Biochemist: The target is a helix-turn-helix transcriptional regulator from Ruminococcus.

Target sequence: MKQTGLESISKAAGVSSQHLCRLFRQTLNCRPMEYITKRNIQAAKMLLAETQKTIDQIAGETGFCDSSYFCKIFQRFESITPSQFRSIEQAL

Starting minibinder: SPNMSPAERRRAIAEVQSRIATLKEFHAELLERERRQGGSNPSQAELIAILARMIRAAERMLRELQQ

In silico complex, binder last:
Amino acid sequence: MKQTGLESISKAAGVSSQHLCRLFRQTLNCRPMEYITKRNIQAAKMLLAETQKTIDQIAGETGFCDSSYFCKIFQRFESITPSQFRSIEQAL
Amino acid sequence: SPNMSPAERRRAIAEVQSRIATLKEFHAELLERERRQGGSNPSQAELIAILARMIRAAERMLRELQQ
């Protein structure tokens, strides 16, 4: 799936997608969309550990369009589900 | 836009607003990194400048959508 929105904005700013990607790799060691996702997952981890918000609420607040996709991506980054992460973190 | 339904316009506004918030977070994070490091290397400085340009472009796009 293309990065619609972000691609349109970069074009309007006179920046090619290739150039932006190179700068993200050089500066942050990741691609622009990977950085966005990584930051959103980090925000989700904080909310899971510190609040009782539902998985649906956290997905929406951290920029995921639905909780099913959020759970898939979260598991990719953390190797466990959001619910499992919460259980571990709040037990500590 | 003559080709955009009201529903499409609302979705476009929400998406651009979300992108502006995200770009501002990136920009702020890089400025904080610069402060901690006491400066930026050339690629980091260029990315900071480009993010500022993208934020301004996105804000213009948002205003056009809201007309």

Structural biologist: Nothing here is measured; every structure and every effect on binding is a computed prediction.

Biochemist: The first step is S18V, in the binder's first helix, where serine has no consistent contact with the target. Does it weaken or strengthen the predicted grip?

Structural biologist: Neither, the predicted grip is essentially unchanged. Valine reaches target G63, but that apparently adds little here. The starting sequence remains the working design.

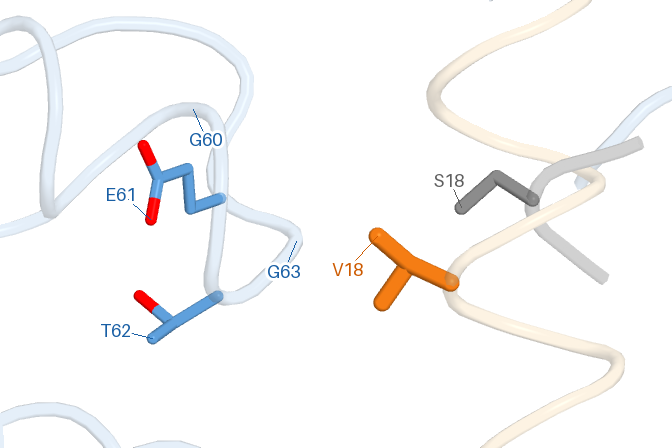
Binder edit S18V beside target G60 to G63, with the old side chain gray, the new one orange and target residues blue. These views use one predicted model apiece and draw its polar contacts as dashes; some don't hold up in repeat predictions, and the text doesn't count them.

Biochemist: Binder L23, also in the first helix, rests against target I9. Does L23Y improve binding over the working design?

Structural biologist: No, predicted binding declines. The variant has no reliable bound arrangement, so its contacts are unknown. Perhaps the larger, more polar tyrosine fits poorly against I9. Leucine stays.

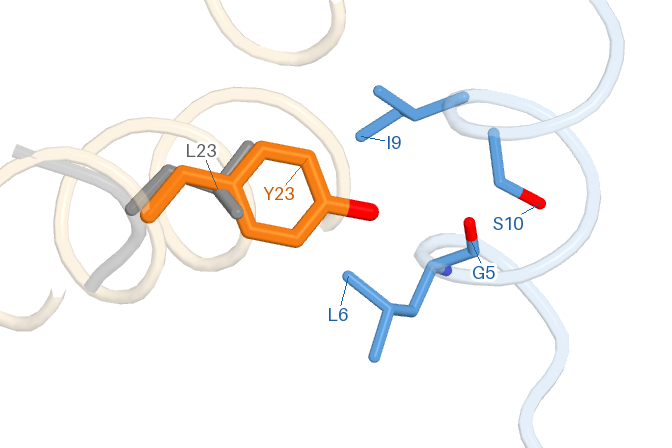
L23Y, overlaid on the earlier design's pose, near target G5, L6, I9 and S10.

Biochemist: In the binder's second helix, R60 only grazes target A12. Does R60K compromise binding?

Structural biologist: No, it is predicted to match the working design. Lysine keeps the positive charge and makes no lasting contact, so this peripheral position probably contributes little. The edit is not kept.

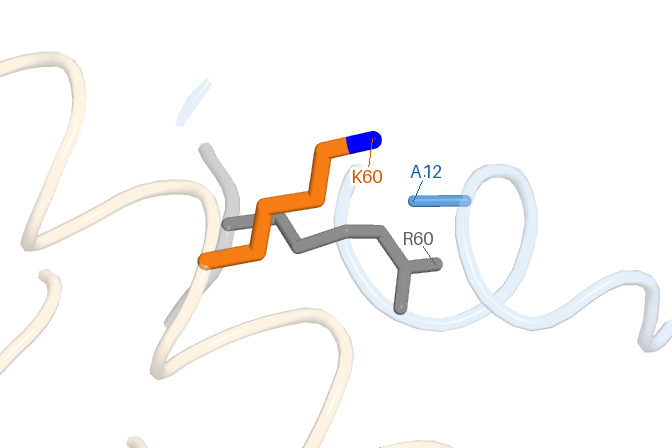
R60K beside target A12.

Biochemist: On the same helix, binder R53 hydrogen-bonds to the backbone of target A13. Does R53T make this a weaker binder?

Structural biologist: Yes, weaker in the prediction, and arginine stays. The variant cannot be placed on the target with confidence. Threonine may be too short to reach that backbone, and its branching next to the main chain tends to suit helices poorly.

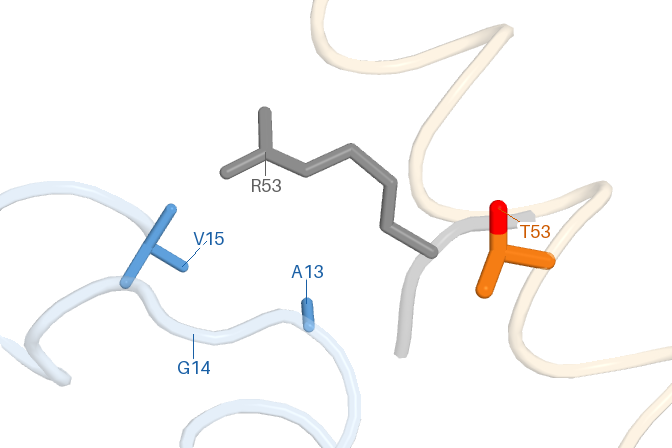
R53T near target A13, G14 and V15.

Biochemist: Binder R19, in the first helix, lies against target I9. Is R19L positive, negative or null for affinity?

Structural biologist: Positive, by the prediction, so it enters the working design. Leucine keeps I9 and adds target G5. A compact hydrophobic side chain probably suits this nonpolar patch better than a long charged one. The gain comes even though binder R33 and Q44 lose their contacts with target T27.

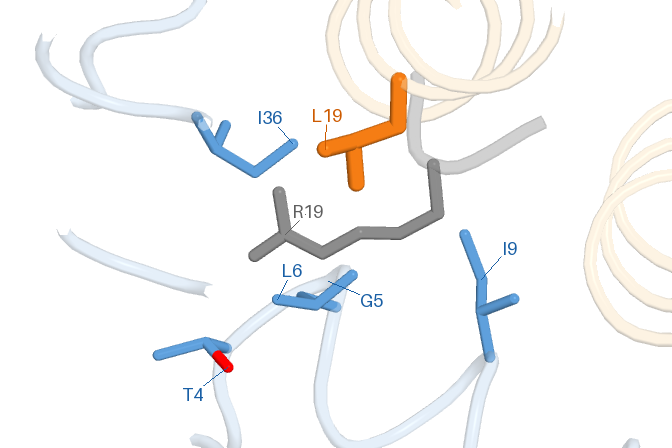
R19L among target T4, G5, L6, I9 and I36.

Biochemist: Further along that helix, binder F26 now touches target F24, L28 and Y35. Would F26I be preferred over the working design?

Structural biologist: Yes, it is predicted to bind better and is carried forward. Isoleucine keeps target F24 and Y35 and trades L28 for R39. Binder R33 and Q44 regain target T27, and binder L51 meets target F24. Removing the bulky ring may let both helices settle more closely onto the target.

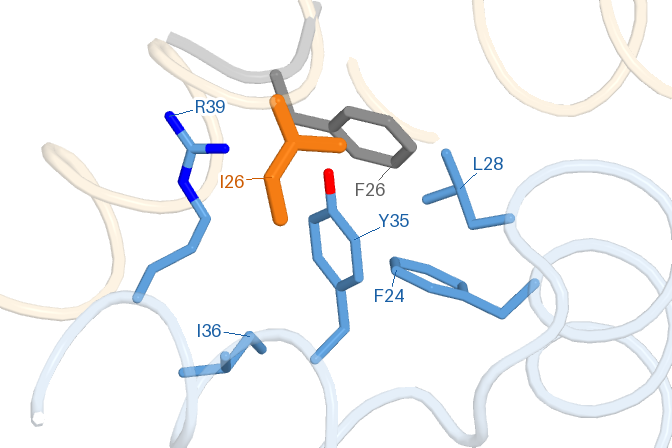
F26I among target F24, L28, Y35, I36 and R39.

Biochemist: Binder S43, early in the second helix, hydrogen-bonds to target Q26 and T27. Does S43I loosen or tighten the grip?

Structural biologist: Neither, the modelled grip is about the same. Isoleucine gives up the hydrogen bonds and leans on Q26 instead, plausibly an even exchange. Serine stays.

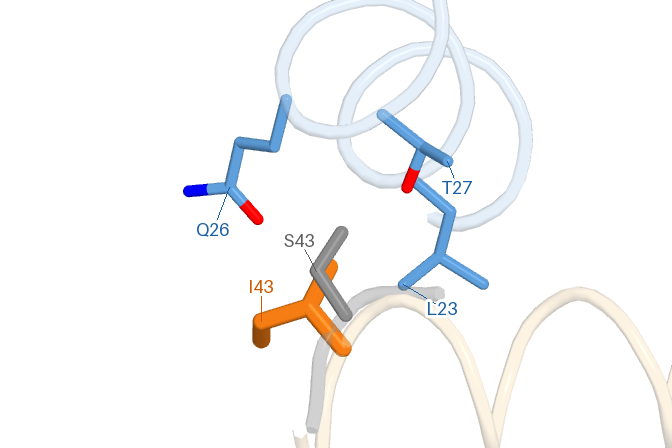
S43I near target L23, Q26 and T27.

Biochemist: A turn along, binder L47 sits against target L23, F24 and T27. Does the L47V version have improved binding?

Structural biologist: No, computed binding declines, so leucine stays. Valine still touches target L23 and T27 but misses F24. Binder L51 also loses F24, while binder Q44 and I26 lose target T27 and R39, respectively. New contacts from binder S18, E25 and L30 do not compensate. Leucine's extra reach seems necessary to fill this hydrophobic patch.

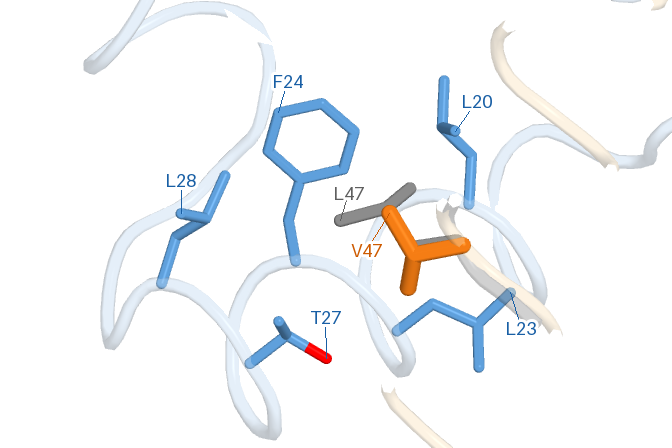
L47V among target L20, L23, F24, T27 and L28.

Biochemist: Back to binder R53 and its hydrogen bond to the target A13 backbone. Does R53N compromise binding?

Structural biologist: No, predicted binding matches, though the edit is not adopted. Asparagine only brushes A13, so the hydrogen bond looks dispensable here. Threonine's trouble may therefore lie in its shape, but the working design differs between the two steps, which leaves that uncertain.

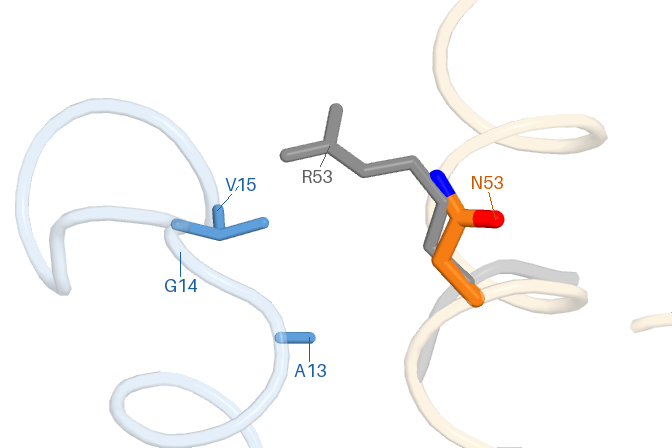
R53N near target A13, G14 and V15.

Biochemist: Binder S18 now lightly touches target N40, T62 and G63. Does S18T make the binder weaker?

Structural biologist: No, predicted binding is essentially unchanged. Threonine keeps a hydroxyl and adds a methyl group, and its contact with G63 is apparently too modest to matter. Serine remains.

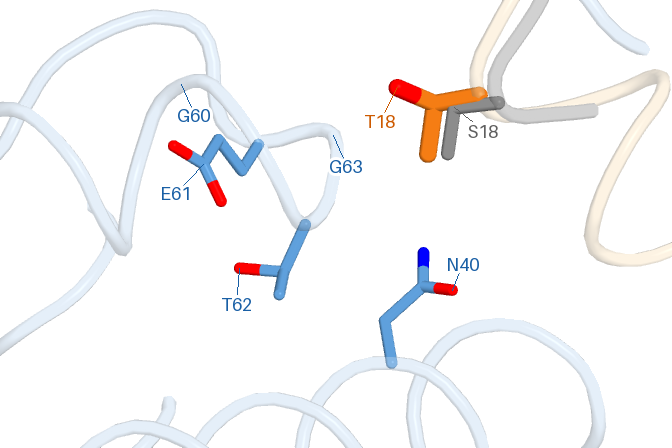
S18T beside target N40 and G60 to G63.

Biochemist: S43W replaces the binder serine that hydrogen-bonds to target Q26 and T27. Is that positive, negative or null for affinity?

Structural biologist: Null is the prediction, and it is not kept. Tryptophan lies against Q26, as isoleucine does. Tolerance of such different sizes suggests an open edge of the interface.

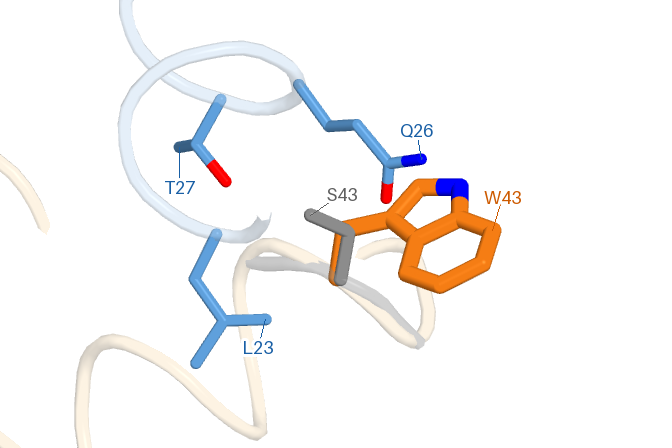
S43W near target L23, Q26 and T27.

Biochemist: This step applies S18V to the current working design, where the serine skims target N40, T62 and G63. Would the variant be preferred?

Structural biologist: Yes, it is predicted to bind better, and it becomes the working design. Valine fits against both T62 and G63, although binder E29 loses a hydrogen bond to target Y35. The same edit is neutral in the starting sequence, so R19L and F26I may together position the helix where valine becomes useful. An edit's value can depend on its neighbours.

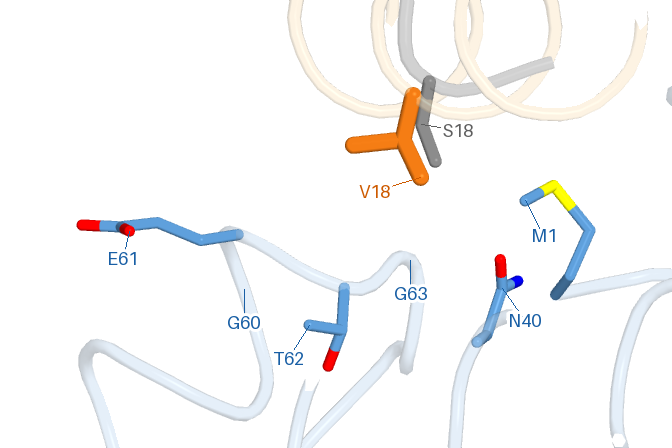
S18V beside target M1, N40 and G60 to G63.

Biochemist: With binder V18 against target T62 and G63, does V18E weaken or strengthen the grip?

Structural biologist: It weakens the predicted grip, so valine stays. Glutamate makes only glancing contact with target E61 and G63. Binder T22 loses its hydrogen bond to target N40, and binder I26 loses target R39. Lost nonpolar contact is a likely cause, perhaps along with repulsion from the negative E61.

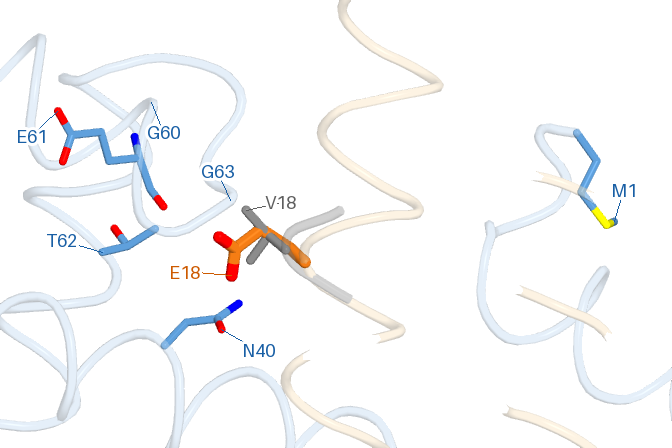
V18E beside target M1, N40 and G60 to G63.

Biochemist: Binder E25, in the first helix, forms a salt bridge with target R39. Does E25R improve binding?

Structural biologist: No, predicted binding is on a par, and glutamate stays. Arginine puts a positive charge near R39, and binder T22 loses contact with that residue, but binder E29 regains its hydrogen bond to target Y35. The contacts don't fully explain why reversing the charge costs so little.

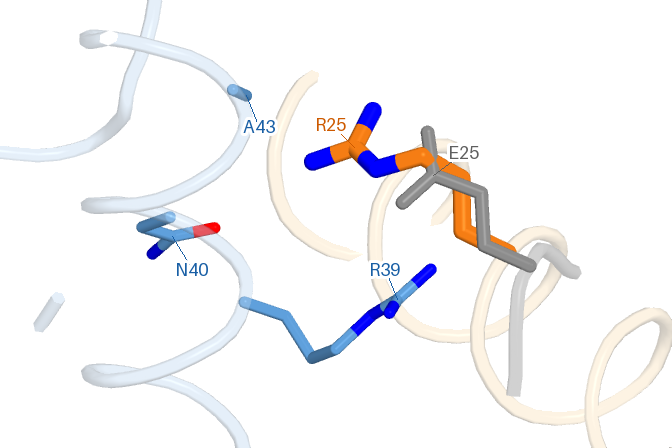
E25R near target R39, N40 and A43.

Biochemist: Earlier in that helix, binder A14 has no regular target contact and E15 just grazes target M1. Does A14Q/E15Q compromise binding?

Structural biologist: No, it is a predicted improvement, and both edits are carried forward. Binder Q14 meets target G60, and binder Q15 meets target C65. The glutamines may extend the interface around this helix end and loop, and removing a negative charge could also help. Since they change together, neither can be credited alone.

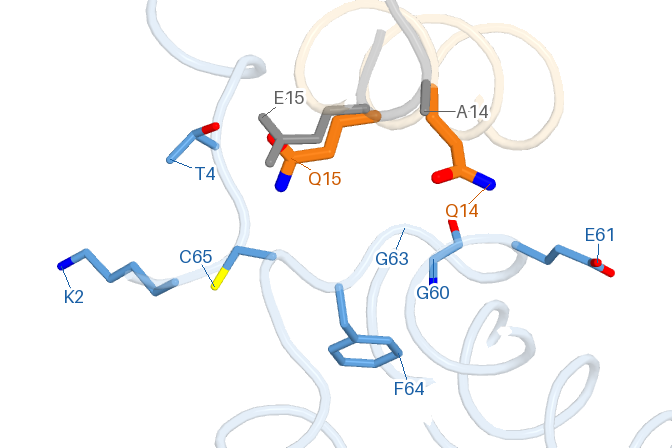
A14Q/E15Q near target K2, T4, G60, E61 and G63 to C65.

Biochemist: Binder L19 now nestles among target G5, L6, I9 and I36. Does L19Y make this a weaker binder?

Structural biologist: No, modelled binding is about the same. Tyrosine touches the same residues, suggesting that the patch accepts a ring but gains nothing from it. Leucine stays.

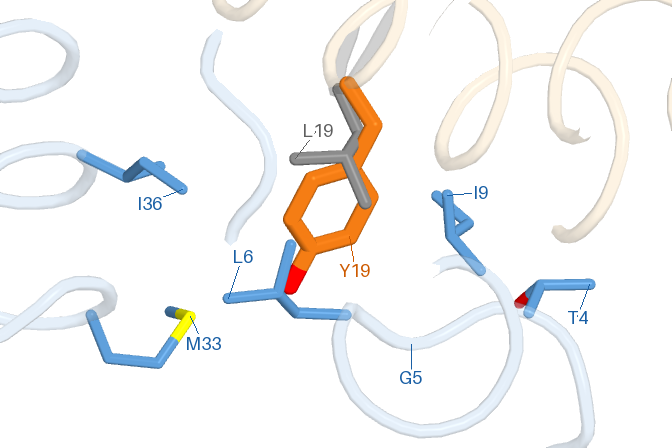
L19Y among target T4, G5, L6, I9, M33 and I36.

Biochemist: Which design is best overall?

Structural biologist: The one carrying A14Q/E15Q/S18V/R19L/F26I. It is predicted to bind far better than the start, with a confidently modelled interface.

Final sequence: SPNMSPAERRRAIQQVQVLIATLKEIHAELLERERRQGGSNPSQAELIAILARMIRAAERMLRELQQ

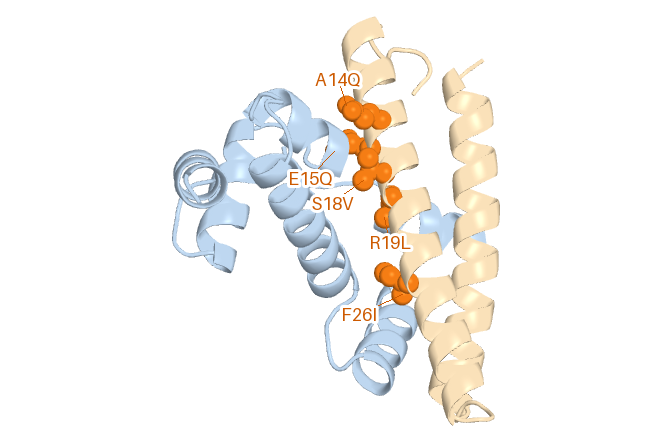
The whole final complex, with the target pale blue, the binder pale orange and side chains that differ from the start as orange spheres.

Biochemist: What does this target want from a binder?

Structural biologist: The predictions favor well-sized hydrophobic side chains on both helices. On the binder's first helix, that means valine at 18 against target T62 and G63, leucine or tyrosine at 19 by target I9 and I36, and isoleucine over phenylalanine at 26 by target Y35. On the second, they favor leucine at 47, reaching target F24 alongside binder L51. Binder I50, M54, A57, A58 and M61 cover the target surface around I9, A13 and V15, though no edit tests them.

Around that core, the predictions favor the glutamine pair at binder 14 and 15. Binder T22, E29, R33 and E46 supply further hydrogen bonds, also untested. Binder positions 25, 43 and 60 tolerate the replacements tried, and 53 accepts asparagine, so a modelled salt bridge or hydrogen bond is not always essential.

The predictions argue against glutamate at binder 18, tyrosine in place of leucine at 23, shortening 47 to valine and, at least in the starting design, threonine at 53.